Interviewer: A cysteine at the end of a helix marks this site on the target, a DUF2787 domain-containing protein from Gammaproteobacteria. The target sequence is: MNINAVIQPAGFLLPVSLHLFELLMTEAGDIPAHKRHIPAVTLNFRDPDYSVERGGYHPVEIRLVHQEDEWCLDYATDFGYVGTVYPELEKIIDISWSQGYVWHCRTGDMSQRDARELYKLWERNFLSYHACGVYTTHVLWES

The binder is an antibody Fv that starts as: VH: QVQLVQSGAEVKKPGASVKVSCKAFGYGFTIPLLHWVRQAPGQGLEWVGWINPKTGITNYAQKFQGRVTMTRDTSISTAYMELSRLRSDDTAVYYCARMSGTARAGDIWGQGTMVTVSS VL: DIQMTQSPSSVSASVGDRVTIACRASESIFFSVNWYQQRPGKAPQLLIYAADKLQSGVPSRFSGSGSGTDFTLTINSLQPEDFATYYCQQGASLPLTFGGGTKLEIK

Predicted complex (target, then binder):
């Protein structure tokens, strides 16, 4: 089952799966007891062995914000090493529900049709990589 | 030198099982996923599945689910693929390959293991 | 499953020729296509990854292009050692799938 999530303010929808939300809430765990009004949580998924020389799995950062008693996706960003002389870790895919865009480093901002196709492919891969155990997950509850 | 070295050719009868080994040299065996791909004589390439050597977690193509088992022994940097209930159309060269990154590109391949299934 | 349709199935060319091989995915795979060379009796060897990136040690006469569903491998100035079968492969989604291959024969 897929749950569409609106890209604001652009107004188009991405097919976010229930599995992704379940994964994120499971990885986030319980809200810290001392934080009554938590505005956001950021999850960072890292392959600790990812490097230019070895390859590996791109780091992923996903932020959820708490709005009106619900957790909503804020952004999801996929990073990779770019450059031949001085490779640096840079954004490869940037999905912003709150700022209204889907962006790929090789194409720029994307139409609704292309964004939906990119998202489906990206989510399938992310879930597959998580299931195969390639990530170390770091959780930051913001206050 | 980075390489994958596979076990030798096998001849099997229908209904039997075969276990092919793939030993890694020159890189951190547990880091990349290890894939298995086969090629029937005169035919193209067909993905069988992968194993995460660190965790032992596997993913098999639906066609092979229930007949294939992939395992590894990290102490000797060796992966195994076992295919059971062999049929004549399982006759193929079986390759192990290191594939990594989001493009899942196979940059290192074993030399291949010919498995022949005949009565 | 994502189907990879490769054409032509074979091509005959002379040393020095430019050869182009096409590969089409049944749905968008963006840039997640890899190209391999397979010489008779040998394992596949990676030429191009992620549509257009040249693998280390591969001669610059090989190049790849395309995005989305349509991809090409180009060999500029064909050499005698380029006699082989060439495969495209999508890495975008499991199961990984390969094109049917293009056999390059040297005249």
């Amino acid at each position: 089952m897929n749950i569409n999530a609106v890209i604001q303010p652009a107004g188009f929808l991405l097919p976010v799966s229930l599995h992704l939300f379940e994964l994120l809430m499971t990885e986030a765990g319980d809200i810290p007891a001392h934080k009554r009004h938590i505005p956001a949580v950021t999850l960072n998924f890292r392959d600790p062995d990812y490097s230019v020389e070895r390859g590996g799995y791109h780091p992923v950062e996903i932020r959820l914000v708490h709005q009106e008693d619900e957790w909503c996706l804020d952004y999801a960003t996929d990073f990779g090493y770019v450059g031949t002389v001085y490779p640096e870790l840079e954004k490869i895919i940037d999905i912003s529900w709150s700022q209204g865009y889907v962006w790929h480093c090789r194409t720029g901002d994307m139409s609704q049709r292309d964004a939906r196709e990119l998202y489906k492919l990206w989510e399938r891969n992310f879930l597959s990589y998580h299931a195969c155990g390639v990530y170390t997950t770091h959780v930051l509850w913001e206050s | 030198q980075v390489q994958l070295v596979q076990s030798g050719a096998e001849v099997k009868k229908p209904g039997a099982s075969v276990k092919v080994s793939c030993k890694a040299f020159g890189y951190g065996f547990t880091i990349p996923l290890l894939h298995w791909v086969r090629q029937a004589p005169g035919q193209g390439l067909e993905w069988v599945g992968w194993i995460n050597p660190k965790t032992g977690i596997t993913n098999y193509a639906q066609k092979f689910q229930g007949r294939v088992t992939m395992t590894r022994d990290t102490s000797i940097s060796t992966a195994y693929m076992e295919l059971s209930r062999l049929r004549s159309d399982d006759t193929a060269v079986y390759y192990c390959a290191r594939m990594s990154g989001t493009a899942r590109a196979g940059d290192i391949w074993g030399q291949g293991t010919m498995v022949t299934v005949s009565s | 499953d994502i189907q990879m349709t490769q054409s032509p199935s074979s091509v005959s060319a002379s040393v020095g020729d430019r050869v182009t091989i096409a590969c089409r995915a049944s749905e968008s795979i963006f840039f997640s296509v890899n190209w391999y060379q397979q010489r008779p009796g040998k394992a596949p060897q990676l030429l191009i990854y992620a549509a257009d990136k040249l693998q280390s040690g591969v001669p610059s006469r090989f190049s790849g292009s395309g995005s989305g569903t349509d991809f090409t491998l180009t060999i500029n100035s064909l050499q005698p050692e380029d006699f082989a079968t060439y495969y495209c492969q999508q890495g975008a989604s499991l199961p990984l799938t390969f094109g049917g291959g293009t056999k390059l024969e040297i005249k």

How are its mutations judged?

Designer: Every effect rests on a computed interface score, and the structures too are predicted rather than measured. Each design is made from the incumbent, the best so far, and compared with it. Numbering is sequential along each chain. Binder residues carry VH or VL, and all others are the target's.

Interviewer: What comes of VH T55K in CDR-H2, with VH T102D and R104H in CDR-H3?

Designer: The design is superior by the score and becomes the incumbent. Where VH Thr55 only grazes Gly133, lysine hydrogen-bonds to its backbone. VH Asp102 replaces packing against His58 and Tyr129 with a hydrogen bond to His58. VH His104 stays against Tyr129 and bonds to it instead of Asn125. These polar pairings may help, but none is tested alone.

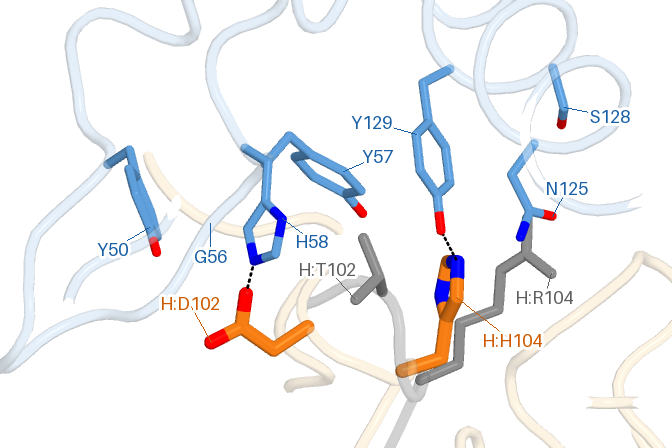
VH T102D and R104H, with old side chains gray, new ones orange, and target residues including His58, Asn125 and Tyr129 blue. Dashes in these pictures mark polar contacts in a single prediction; the text follows the consensus of the predictions, so the two can differ.

Interviewer: And VH L33I, I57Y and H104V, one in each VH loop?

Designer: They are predicted to be damaging, so the incumbent stays. In it, VH Leu33 lies against Tyr57, Cys132 and Val134, and VH Ile57 also meets Cys132. The mutant has no reliable placement, so I can only infer that the new shapes fit poorly around the cysteine, or that histidine's bond to Tyr129 is missed.

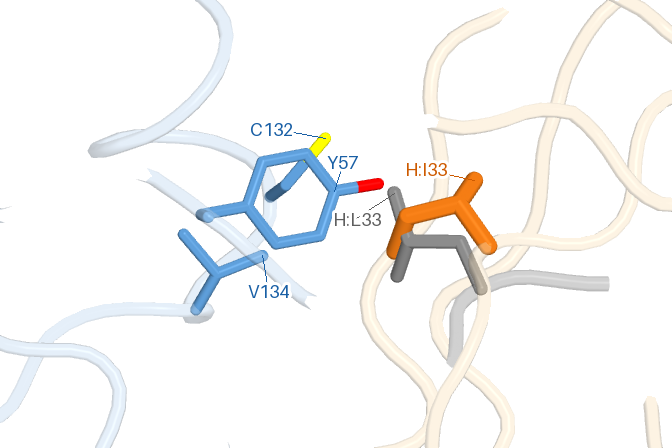
VH L33I beside target Tyr57, Cys132 and Val134.

Interviewer: What about VL A92Q in CDR-L3?

Designer: It is far inferior by the score. VL Ala92 rests on Leu121 while its backbone bonds to Asn125. With glutamine the binding mode is uncertain; a long polar side chain probably lacks room so close to the helix.

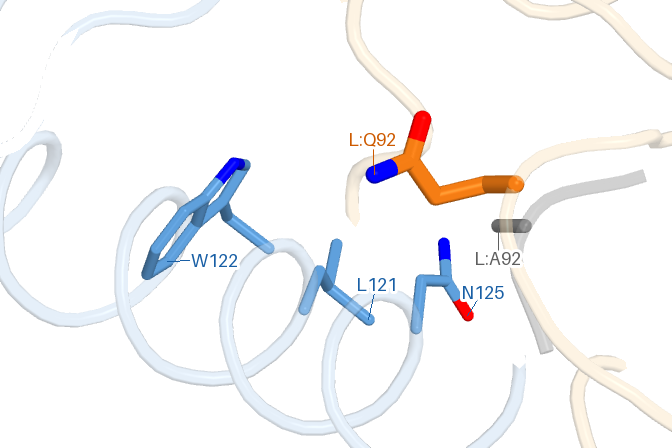
VL A92Q beside target Leu121, Trp122 and Asn125.

Interviewer: How does VL L94Y fare, in the same loop?

Designer: It is predicted to be damaging. VL Leu94 only brushes Ser128, and the tyrosine design cannot be placed with confidence. The ring may be too bulky, though the contacts explain little.

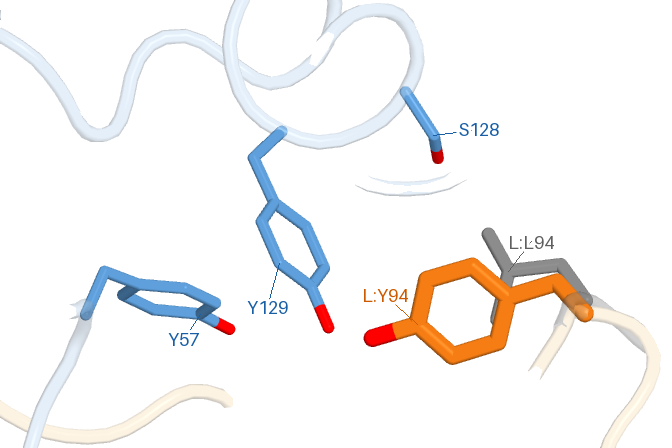
VL L94Y with target Tyr57, Ser128 and Tyr129.

Interviewer: Take VH N52V in CDR-H2, VL F31Q in CDR-L1 and VL S93E in CDR-L3.

Designer: That design is far inferior by the score, with no dependable pose. Valine cannot reproduce VH Asn52's side-chain bond to the Cys132 backbone. Glutamine removes the ring lying against target His104, Arg106 and Thr107, and glutamate replaces a serine that bonds to Arg124. Any of these could be responsible.

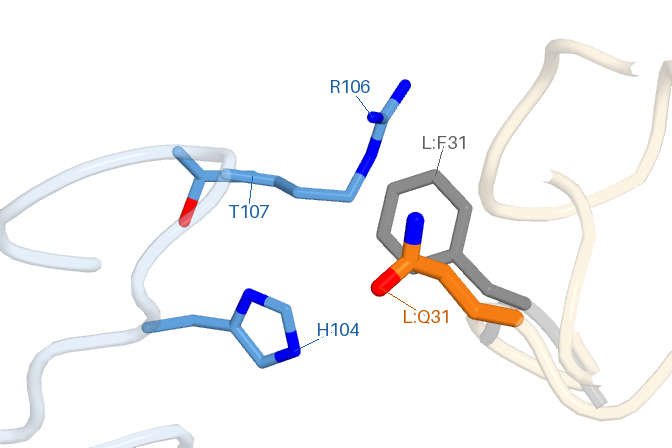
VL F31Q beside target His104, Arg106 and Thr107.

Interviewer: What does VH A103G do in CDR-H3?

Designer: It is predicted to be advantageous and is carried forward. Neither residue makes a lasting contact with the target, but the backbone of nearby VH Gly101 gains a hydrogen bond to Tyr129. Glycine's flexibility may let the loop settle better, although VL Lys53 also comes near the similarly charged Arg106.

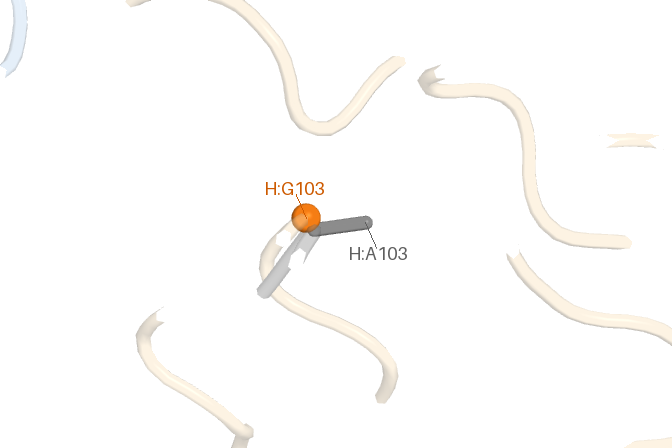
VH A103G, with no target residue near enough to draw.

Interviewer: And VH I31N in CDR-H1?

Designer: It is superior by the score, giving a new incumbent. Isoleucine leans on Asp49 and Arg54, whereas asparagine stays against Asp49 and bonds to its backbone. VH Asp102 gains a bond to the His58 backbone, while VH Gly101 loses its bond to Tyr129. An amide plausibly suits this charged target loop better than a hydrocarbon does.

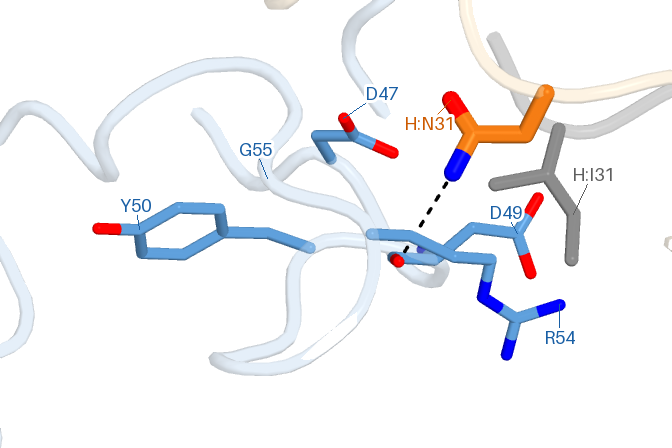
VH I31N with target Asp47, Asp49 and Arg54.

Interviewer: What happens with VL D52N in CDR-L2, plus VL A92V and S93I?

Designer: The combination is inferior by the score and is dropped. VL Asn52 turns a salt bridge with Arg106 into a hydrogen bond. VL Val92 and VL Ile93 both press on Leu121, but the bonds from those positions to Asn125 and Arg124 give way to packing. Tyr129 also loses its contact with VH Trp50 and its bond to VH His104, which turns to Tyr57. The added hydrophobic surface may not repay those losses.

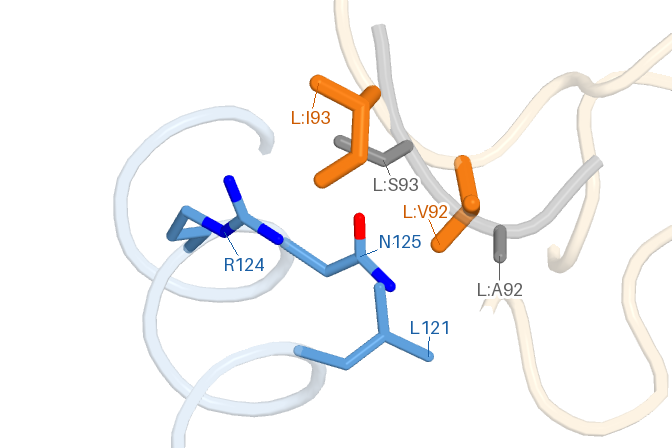
VL S93I and A92V beside target Leu121, Arg124 and Asn125.

Interviewer: How about VH G28K in CDR-H1, with VL F30V and F31Q?

Designer: They are predicted to be severely damaging, and no trustworthy pose emerges. In the incumbent, VH Gly28 skims Arg54, VL Phe30 covers Met110, Glu117, Leu118 and Leu121, and VL Phe31 covers the patch around Thr107. Losing both rings is a plausible cause, but so is putting lysine near an arginine.

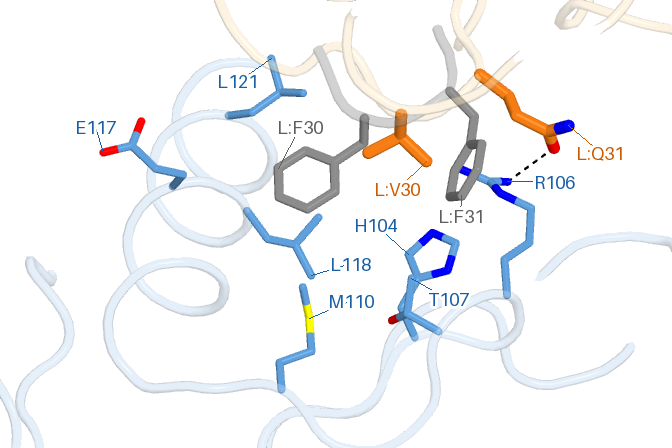
VL F30V and F31Q with target His104, Arg106, Met110, Leu118 and Leu121.

Interviewer: And VH D102G with VL F31V and D52R?

Designer: This design is far inferior by the score, and its placement is unresolved. It removes the aspartate side chain bonded to His58, shrinks VL Phe31, and replaces Arg106's salt-bridge partner with another positive charge. Repulsion and lost packing could both contribute.

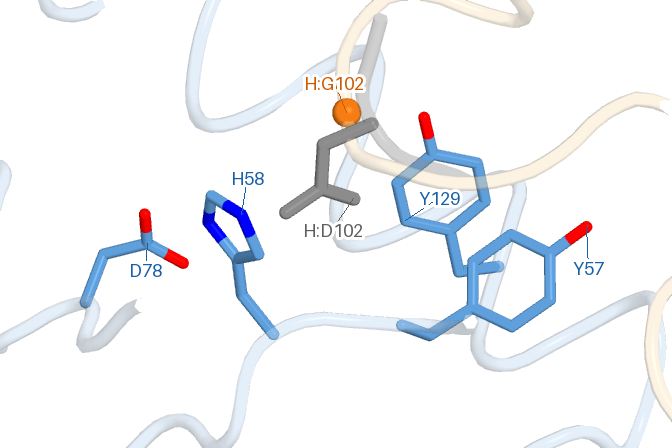
VH D102G with target Tyr57, His58, Asp78 and Tyr129.

Interviewer: What follows from VH A105R in CDR-H3, with VL D52N and Q55E in CDR-L2?

Designer: The set is predicted to be advantageous, and all three enter the incumbent. VL Asn52 again exchanges the Arg106 salt bridge for a hydrogen bond, while the other two positions have no consistent target contact before or after. Farther off, VH Thr30 gains bonds to Asp49 and Arg54, VH Asn31 shifts its packing from Asp49 to Asp47, and VH Asp102 loses its bonds to His58. The benefit looks indirect and cannot be assigned to one mutation.

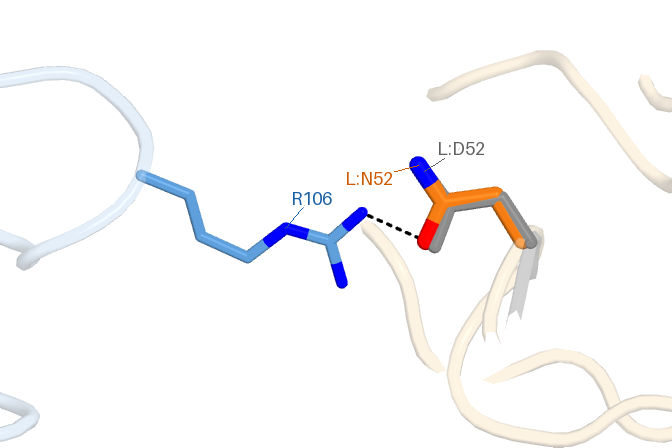
VL D52N beside target Arg106.

Interviewer: What about VH R98Q, at the base of CDR-H3?

Designer: It is inferior by the score. Arginine lightly touches Glu53 and Arg54; glutamine does not, and the binder shifts. VH Pro32 picks up Asp47 and Val134, and VL Glu27 forms a salt bridge with Arg124. However, VH Gly28 and VH Thr30 lose their bonds to Arg54, and the latter also releases Asp49. The arginine may help position CDR-H1.

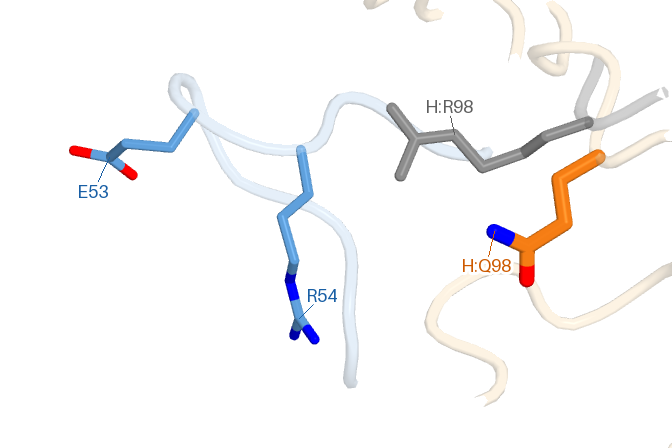
VH R98Q near target Glu53 and Arg54.

Interviewer: And VH G101N, farther along that loop?

Designer: It is predicted to be highly damaging. In this incumbent, the glycine's backbone bonds to the Gly56 backbone and to Tyr129. Asparagine bonds to Gly56 through its side chain instead and lies against Gly56 and Tyr57, while the same CDR-H1 bonds disappear. A side chain here probably obstructs the close approach of the backbones.

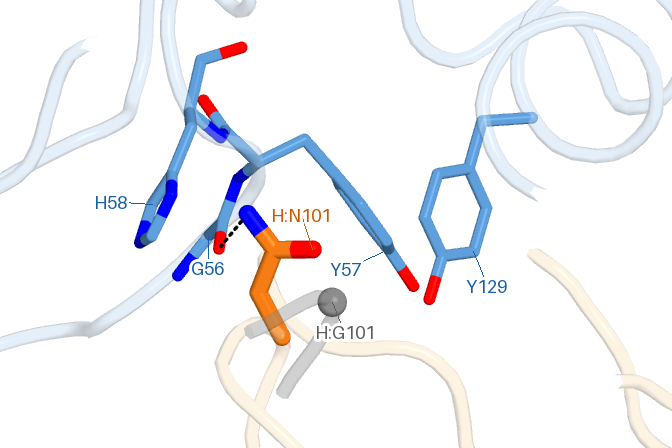
VH G101N with target Gly56, Tyr57, His58 and Tyr129.

Interviewer: How does VH N31E compare?

Designer: By the score it is far inferior. VH Asn31 now bonds to Asp47, Arg54 and the Val134 backbone, and nestles against Tyr57. Glutamate gains a salt bridge with Arg54 but abandons that network and puts negative charge beside Asp49. Since asparagine also outscores isoleucine, the position seems to prefer a compact, neutral, polar group.

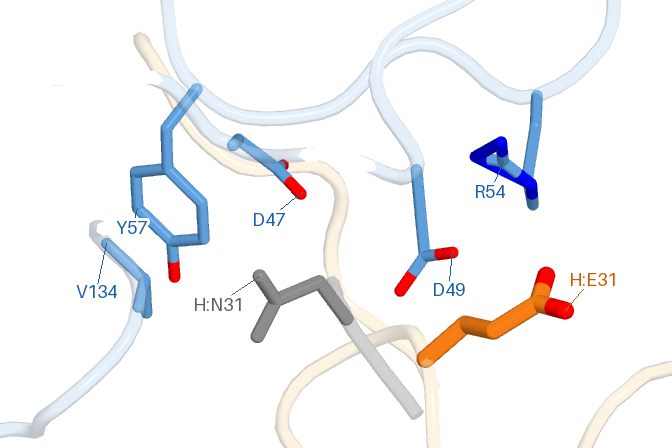
VH N31E among target Asp47, Asp49, Arg54, Tyr57 and Val134.

Interviewer: Consider VH S100T in CDR-H3 with two reversions, VH H104R and VL N52D.

Designer: Together they are predicted to be strongly damaging. The Arg106 salt bridge returns, and VH Arg104 bonds to Asn125 and Ser128 instead of Tyr129. Threonine loses serine's bond to the Gly56 backbone, and the bonds from VH Gly28 and VH Thr30 go too. Its extra methyl may crowd the target loop, but the reversions could share the blame.

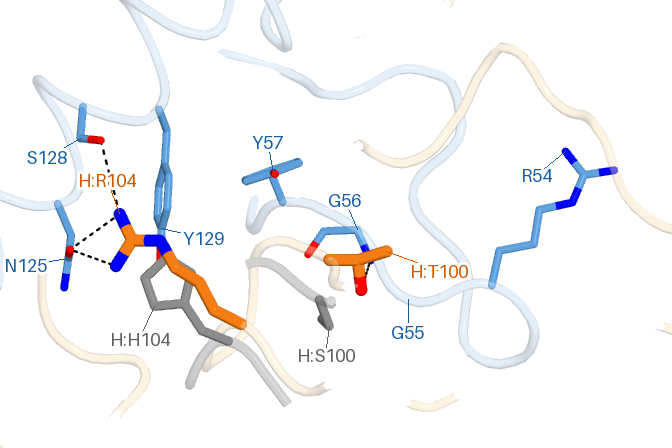
VH H104R and S100T with target Gly56, Asn125, Ser128 and Tyr129.

Interviewer: What does VL L94S give?

Designer: A design far inferior by the score. The faint contact with Ser128 vanishes, and across the interface VH Thr30 loses its bonds to Asp49 and Arg54. Local contacts do not account for so large an effect. As tyrosine also fares worse, leucine's size and hydrophobicity may support the arrangement of the binder's loops.

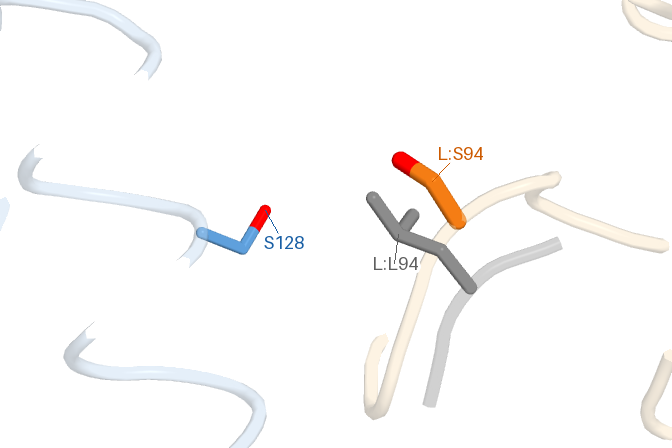
VL L94S near target Ser128.

Interviewer: And VL F30M in CDR-L1?

Designer: It is predicted to be damaging. Methionine keeps Met110, Leu118 and Leu121 and reaches target His104, but gives up Asp114 and Glu117. The CDR-H1 bonds to Arg54 are lost as well. A broad, rigid ring may seat the binder on this helix better than a flexible chain.

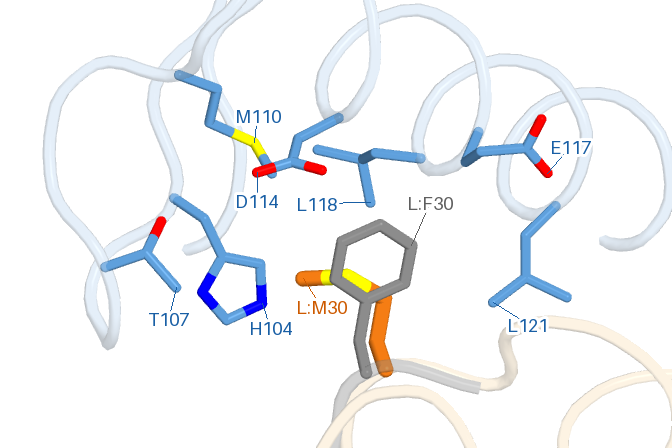
VL F30M with target Met110, Asp114, Glu117, Leu118 and Leu121.

Interviewer: Which design is best overall?

Designer: The incumbent carrying VH I31N, T55K, T102D, A103G, R104H and A105R, with VL D52N and Q55E. It is far superior to the start by the score, and its interface is confidently predicted. Its sequence is: VH: QVQLVQSGAEVKKPGASVKVSCKAFGYGFTNPLLHWVRQAPGQGLEWVGWINPKKGITNYAQKFQGRVTMTRDTSISTAYMELSRLRSDDTAVYYCARMSGDGHRGDIWGQGTMVTVSS VL: DIQMTQSPSSVSASVGDRVTIACRASESIFFSVNWYQQRPGKAPQLLIYAANKLESGVPSRFSGSGSGTDFTLTINSLQPEDFATYYCQQGASLPLTFGGGTKLEIK

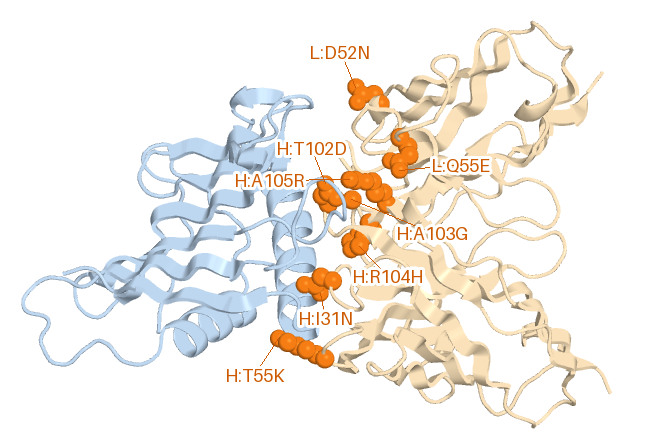
The whole final complex, with the target pale blue, the binder pale orange, and side chains that differ from the start as orange spheres.

Interviewer: So what does this target want from a binder?

Designer: Along the loop from Asp47 to His58, the predictions favor compact hydrogen-bonding residues: VH Thr30, VH Asn31 and VH Ser100, with VH Gly101 for backbone contact and VH Gly103 probably for flexibility. Around Cys132, they favor a hydrophobic cradle of VH Leu33, VH Trp50 and VH Ile57, with VH Asn52 and VH Lys55 bonding to the target backbone and VH His104 to Tyr129, though none of these is tested singly.

On the other side, they favor aromatic rings at VL Phe30 and, less directly, VL Phe31. They also favor little bulk at VL Ala92, a hydrogen-bonding VL Ser93, leucine at VL position 94, and a polar partner for Arg106 at VL position 52.

They argue against negative charge at VH position 31, enlarging VH Gly101, and assuming that lightly contacting residues such as VH Arg98 are free to change. Above all, they favor keeping the CDR-H1 hydrogen bonds around Arg54 over trading them for a new salt bridge.